# Fitting a helical minibinder to THEP1

A phenylalanine projects from a strand of the target and meets side chains from two helices of a 63-residue minibinder. Nearby, the target's loops present a pair of prolines and several arginines. The target is the nucleoside-triphosphatase THEP1 from Ignicoccus hospitalis. Every structure and outcome here is computed, and nothing comes from a binding measurement.

Target sequence: MWCLAITGPPGAGKSTLARKVVEELKKAGLKVCGTSCPDVREGGRRVGFLIVDVEDGSRAWLARVDCEGPRVGRYKLCPGAEEVGVRALSKDCDVYLIDEIGPMELKLPKLREAMLRVVSGNKPFVAVYHARLRDEEFLRALSRCHKIFVTKDTREEAWKEALEALSSFSP

Starting binder: MSREKVEELARILREDFSEDLARRLARHQIRKYPEVKDIRELVRLAKEFIREMRRLDEEERGR

In silico complex, binder last:
Amino acid sequence: MWCLAITGPPGAGKSTLARKVVEELKKAGLKVCGTSCPDVREGGRRVGFLIVDVEDGSRAWLARVDCEGPRVGRYKLCPGAEEVGVRALSKDCDVYLIDEIGPMELKLPKLREAMLRVVSGNKPFVAVYHARLRDEEFLRALSRCHKIFVTKDTREEAWKEALEALSSFSP
Amino acid sequence: MSREKVEELARILREDFSEDLARRLARHQIRKYPEVKDIRELVRLAKEFIREMRRLDEEERGR
């Protein structure tokens, strides 16, 4: 089954590339479901991260400094994030987006299992993954995918690689 | 491209990255510095890359 796995440094443009790919899939008439985890800034300062259902726009805080859950860096995971992510990935859709398989998302056990179910399943997907991902179940599931490493200096080449991967798409 | 250089850099990069990504990064590093012939200098540059990746992670998530 077709899949695309995108990784690279923080801030390199991974989510932007994934979004551009998803837009092409939507133009082709496919229903895309999944999660995205944008940061939230106040006055240029990052205050936390959301988790967003990309199909219907529902969302929750994933992490903030002042939440009560497990710590990841300077942030703590927030209640309600896991439920939003699990629900988003449980919908019956043509293609899935997971942005990102990363340290915060992997600390939410039910979300981890939902993400693993998608990447091990029978539907096409686009996954953004943290460059230092070491979870062997995910690495095995992603091994068959088209793979793109994005940096600030290689964004145009990354888009050309993404277009080549899309040219082989078969629902 | 030298298989020996790719494997040497990949061994270093595996400290932080999966085996597959480490090999891809090793090829990327060699291609980025085509005039660098000395494996010791390529190793130094790979270690700098690892440090920069760690620094960017810390900036994103803070400590």

That phenylalanine is target Phe149. Each mutant is built on and compared with the reference, meaning the best design so far, beginning with the starting binder.

## Helix 2 and the Phe149 strand

The first mutant combines p.Ser18Pro, p.Arg24Gln and p.Leu25Ile, and predicted affinity rises. In the loop before helix 2, binder Pro18 rests on target Leu139 as serine did. Gln24 keeps arginine's hydrogen bond to the target's Lys147 backbone and also meets Phe149, while Ile25 inherits leucine's contact with that ring.

Binder Leu21 and His28 now reach Phe149 too, and Lys32 forms a salt bridge with target Asp153. Better burial of the ring is a plausible cause, though no single edit can be credited. All three enter the reference.

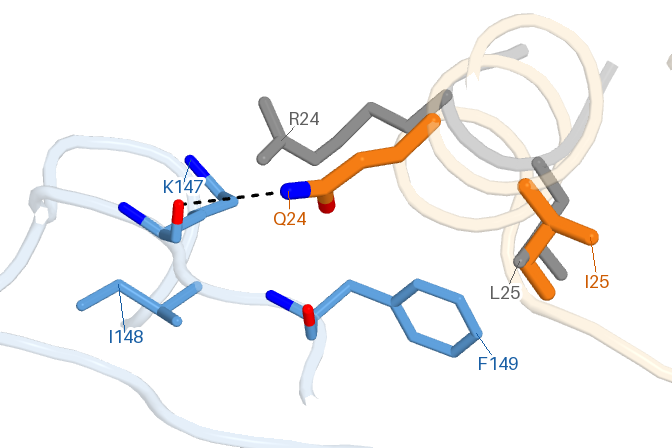
Edits p.Arg24Gln and p.Leu25Ile beside target Lys147 and Phe149, with old side chains gray, new ones orange and target residues blue. Each close-up shows one of several predicted models, with close polar atoms joined by dashes; a bond that most other predictions lack is treated as absent in the text.

With p.Leu21Ser, the binder is predicted to bind much more weakly. Leucine on helix 2 spans target Thr7, Ala131 and Phe149, whereas serine only hydrogen-bonds to the Ala131 backbone. Binder Phe17 also leaves Ala131, and Asp16 loses its salt bridge to target Arg132. New polar contacts apparently cannot replace the hydrophobic bulk, so Leu21 stays.

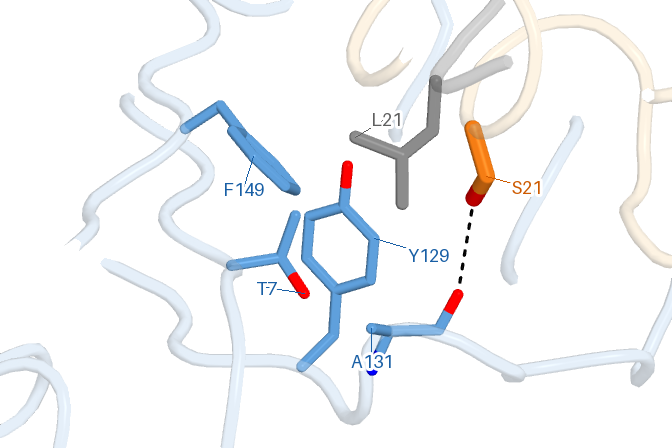
Edit p.Leu21Ser among target Thr7, Tyr129, Ala131 and Phe149.

The mutant carrying p.Ile12Val, p.Gln24Arg and p.Lys47Glu underperforms in silico and is dropped. Binder Arg24 keeps glutamine's contacts and adds a salt bridge to target Glu161, but binder Lys32 and Phe49 separate from target Asp153 and Phe149, respectively. Positions 12 and 47 have no lasting contact with the target before or after, so any effect of theirs is probably indirect.

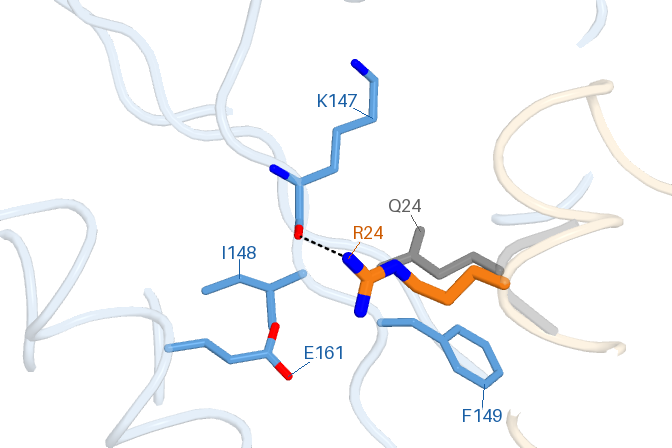
Edit p.Gln24Arg with target Lys147, Phe149 and Glu161.

Together, p.His28Tyr and p.Phe49Tyr come out behind in the prediction. Binder Tyr28 extends beyond Phe149 to target Thr151 and Thr154 and hydrogen-bonds to Asp153, which loses its salt bridge with binder Lys32. On helix 3, Tyr49 only grazes the Phe149 ring that phenylalanine lay against. A hydroxyl may be unwelcome in that nonpolar spot, but this mutant cannot separate the edits. Neither is kept.

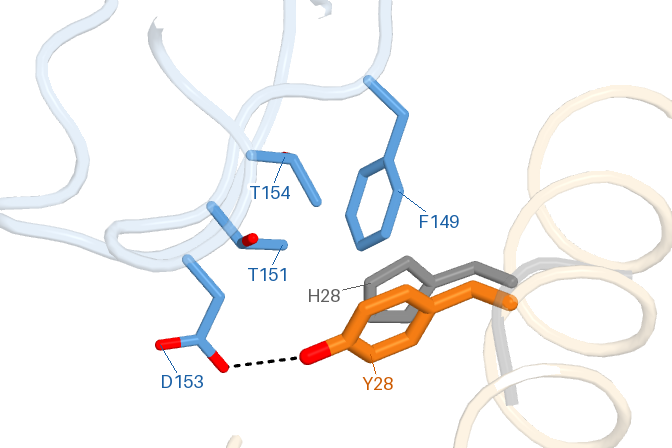
Edit p.His28Tyr near target Phe149, Thr151, Asp153 and Thr154.

## Around Arg132 and the binder's tail

Predicted affinity falls sharply with p.Asp16Glu, p.Ile30Arg and p.Asp57Glu, leaving the reference unchanged. Binder Asp16 on helix 1 and Asp57 on helix 3 both pair with target Arg132. Glu16 gives up that pairing for a backbone hydrogen bond with target Arg134, while Glu57 keeps it but loses the hydrogen bond to target His130. Position 30 stays off the interface.

Binder Phe17, Pro18 and Leu21 also shed nonpolar contacts. Since both acids keep their charge, side-chain length may be what matters here.

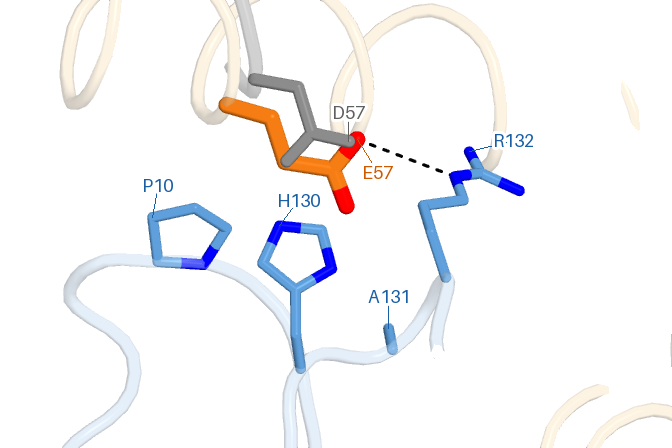
Edit p.Asp57Glu beside target Pro10, His130 and Arg132.

The combination of p.Pro18Trp, p.Lys32His and p.Asp57Gln is predicted to weaken binding and is set aside. Tryptophan spreads from target Leu139 onto Tyr129, Leu142, Ser143 and Lys147. However, binder His32 hardly reaches target Asp153, and neutral Gln57 lies against target His130 and Arg132 without aspartate's hydrogen bond or salt bridge. The added surface seems not to repay the lost charge pairs.

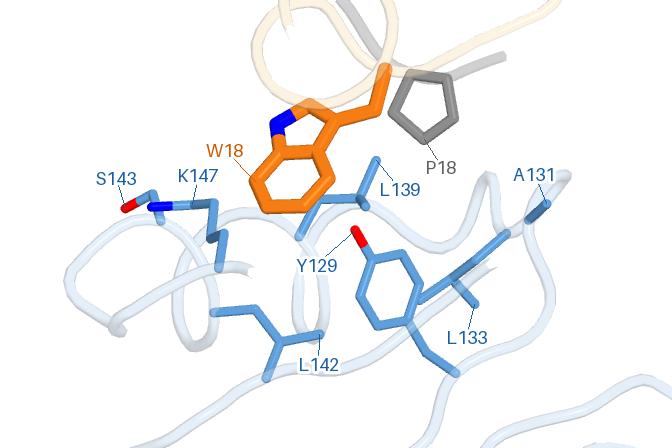
Edit p.Pro18Trp with target Tyr129, Leu139, Leu142, Ser143 and Lys147.

A mutant with p.Ile25Val, p.Gly62Tyr and p.Arg63Leu comes out far behind in the prediction and is discarded. The smaller Val25 still meets target Phe149. In the binder's tail, Tyr62 settles against target Gly73, which glycine only brushed, and Leu63 skims target Arg45 and Arg74, where arginine had no stable partner.

These modest local changes explain little. The cost may lie farther away, where binder Phe17 loses target Ala131 and Arg132, and Asp16 loses its salt bridge.

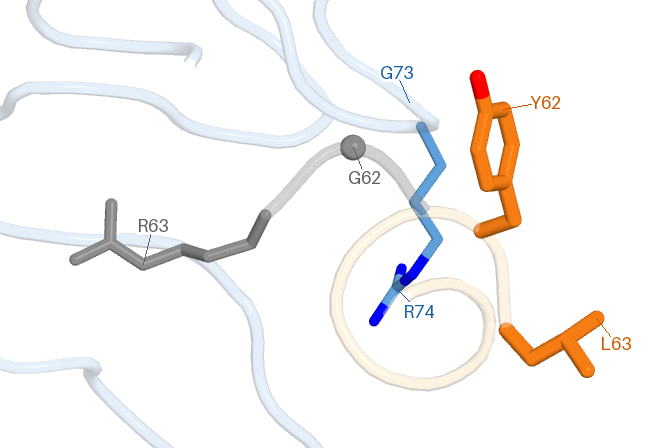
Edits p.Arg63Leu and p.Gly62Tyr near target Gly73 and Arg74, with the old binder laid onto the new pose.

## Helix 3 and the proline loop

On its own, p.Glu60Tyr lowers predicted affinity. Glutamate, near the end of helix 3, touches the target only lightly; tyrosine leans on target Pro10 and Arg46 and makes a backbone hydrogen bond with the latter. Yet the salt bridges of binder Asp16 and Lys32 disappear, and His28 leaves target Phe149. The ring may improve its own fit by shifting the whole binder. Glu60 remains.

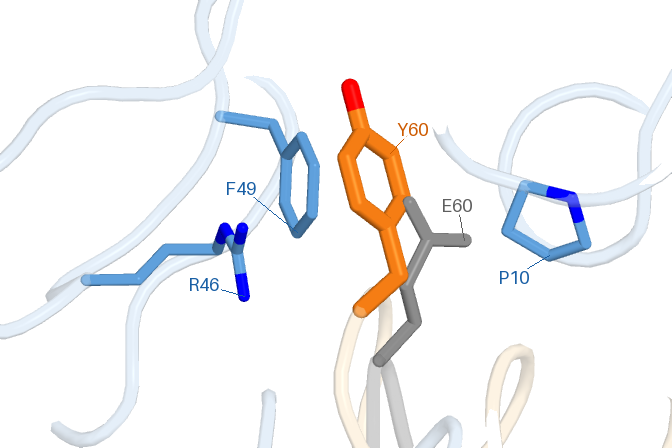
Edit p.Glu60Tyr beside target Pro10, Arg46 and Phe49.

The p.Met53Tyr mutant is predicted to bind slightly more tightly. Methionine on helix 3 contacts only target Pro9. Tyrosine also covers Pro10, Ala131 and Arg132 and hydrogen-bonds to His130, linking two target loops while the existing salt bridges survive. Aromatic rings stack well on prolines, and the polar tip probably suits the histidine. This becomes the reference.

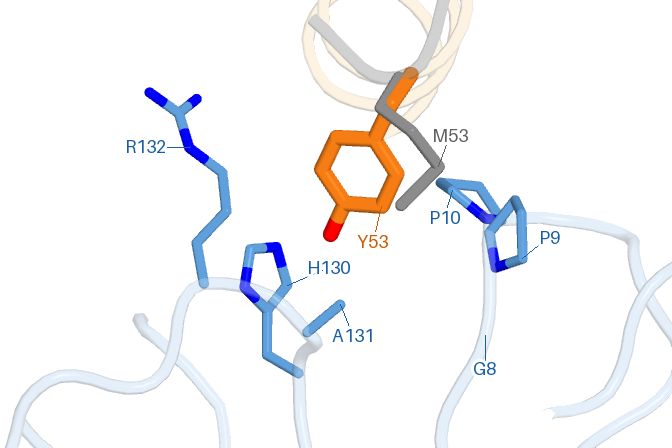
Edit p.Met53Tyr among target Pro9, Pro10, His130, Ala131 and Arg132.

## The rim at Leu139 and Thr154

Pairing p.Pro18Asp with p.Glu59Arg makes predicted affinity fall slightly, so neither is retained. Binder position 18 still contacts target Leu139, and position 59 keeps its backbone hydrogen bond with target Arg46. Salt bridges appear elsewhere, but binder Leu21 slips off target Phe149. That loss, or placing a charge beside a leucine, could account for the small cost.

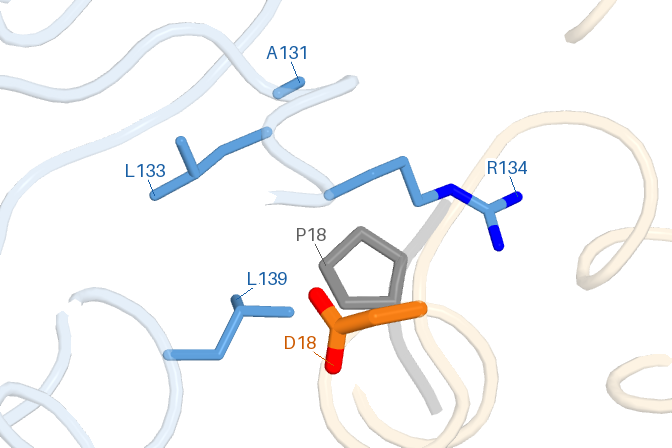
Edit p.Pro18Asp near target Leu133, Arg134 and Leu139.

Tested alone, p.His28Tyr leaves predicted affinity about the same. Tyrosine adds target Thr151 and Thr154 to histidine's Phe149 contact, while binder Arg14 and Asp16 lose backbone hydrogen bonds with target Arg134. The changes may cancel, and the reference keeps His28. This casts suspicion on Tyr49 in the earlier pairing, although the background now differs.

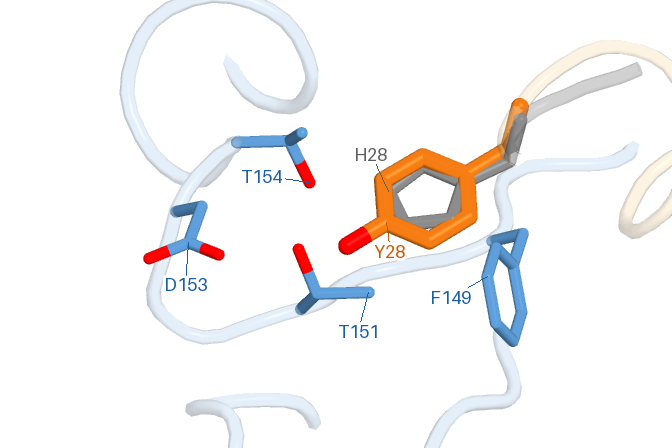
Edit p.His28Tyr with target Phe149, Thr151 and Thr154.

## The surface from Pro9 to Ala131

Combining p.Ile12Val, p.Phe49Tyr and p.Tyr53His gives a mutant that underperforms in silico and is not adopted. Binder His53 retains target Pro9, Ala131 and Arg132 but lacks tyrosine's Pro10 contact and His130 hydrogen bond; binder Asp57 loses its bond to His130 as well. Tyr49 loosens phenylalanine's hold on target Pro9 and Phe149, and position 12 remains out of contact. Either ring change could contribute, as could an indirect effect of Val12.

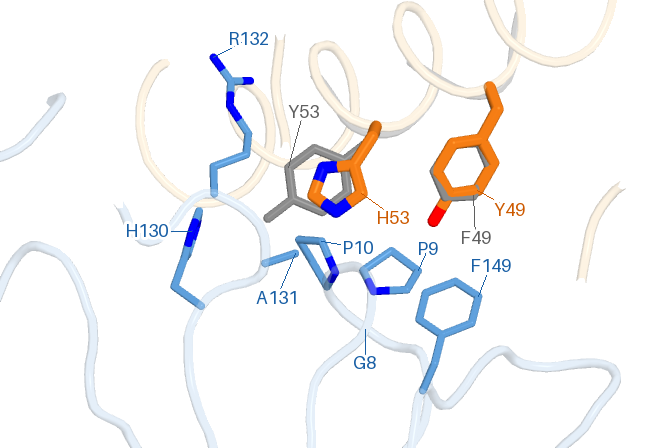
Edits p.Tyr53His and p.Phe49Tyr beside target Pro9, Pro10, His130 and Phe149.

The edits p.His28Leu, p.Leu56Phe and p.Gly62Glu are predicted to weaken binding greatly, and the reference stands. Binder Leu28 maintains the contact with target Phe149, Phe56 adds target Pro9 to Pro10, and Glu62 gains a backbone hydrogen bond with target Arg74. Elsewhere, binder Gln24 leaves Phe149, and Arg14 and Asp16 release target Arg134. The contacts do not clearly explain so large a drop.

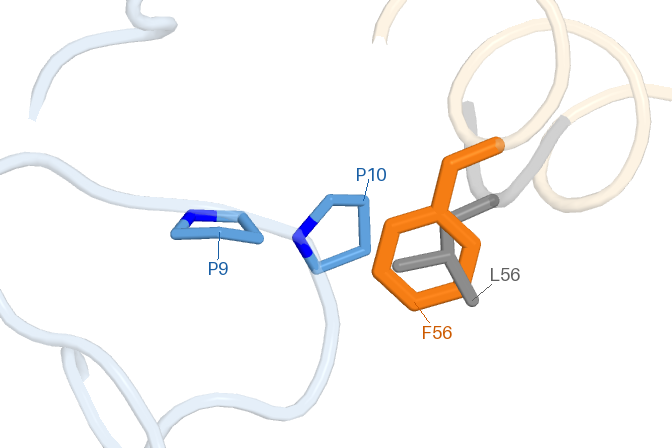
Edit p.Leu56Phe next to target Pro9 and Pro10.

After p.Phe17Met, predicted affinity falls steeply. In the binder's loop, phenylalanine lies across target Ala131 and Arg132 and makes a backbone hydrogen bond with Arg134; methionine merely brushes Arg134. Neighboring binder Asp16 loses its salt bridge, and Arg14 and Glu15 their backbone bonds. The rigid ring probably positions this whole segment in a way a flexible chain cannot. Phe17 stays.

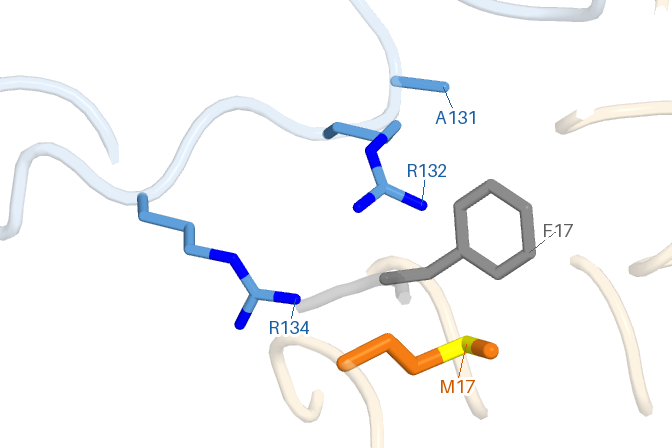
Edit p.Phe17Met with target Ala131, Arg132 and Arg134.

## The Thr151 and Gly73 loops

With p.His28Tyr and p.Arg63Gln, the mutant comes out slightly ahead in the prediction, and both edits are kept. Binder Tyr28 again reaches past target Phe149 to Thr151 and Thr154. Terminal Gln63 rests on target Gly73, whereas arginine only skirted target Arg74. Because Tyr28 alone was neutral on this reference, Gln63 likely tips the balance, alone or with Tyr28, perhaps by removing a positive charge near that arginine.

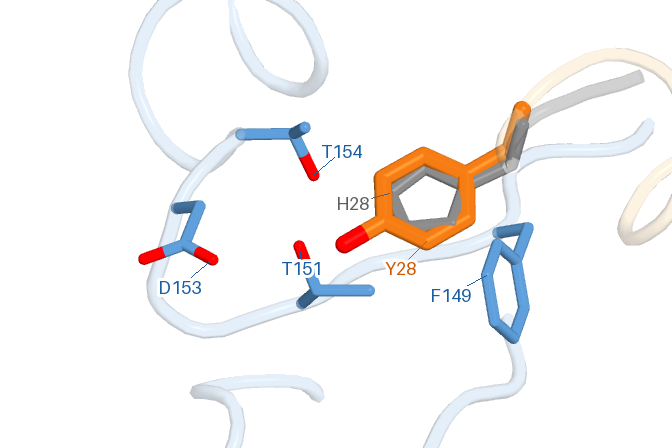
Edit p.His28Tyr beside target Phe149, Thr151, Asp153 and Thr154.

## The whole interface

This last mutant is the best overall and is predicted to bind far more tightly than the start. It carries p.Ser18Pro, p.Arg24Gln, p.Leu25Ile, p.His28Tyr, p.Met53Tyr and p.Arg63Gln, and its interface is modelled with confidence.

Final binder: MSREKVEELARILREDFPEDLARQIARYQIRKYPEVKDIRELVRLAKEFIREYRRLDEEERGQ

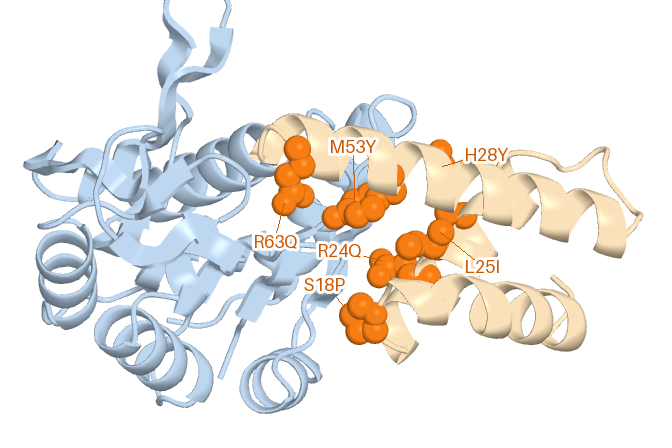
The final complex, with the target pale blue, the binder pale orange and side chains that differ from the start as orange spheres.

The predictions favor a hydrophobic center, most clearly an aromatic ring at binder position 17 and leucine at 21, both against target Ala131. They favor surrounding target Phe149 with binder Leu21, Gln24, Ile25, Phe49 and either histidine or tyrosine at 28. Binder Tyr53 adds a little by joining the target's proline loop to His130. Around this center, the preferred designs keep short acids at 16 and 57 for target Arg132 and lysine at 32 for target Asp153, although that evidence is less direct.

The predictions argue against a small polar residue at 21, methionine at 17, tyrosine at 60 and, less certainly, a hydroxyl at 49. Larger side chains at the rim deserve caution whenever their new contacts come at the expense of the central packing or established salt bridges.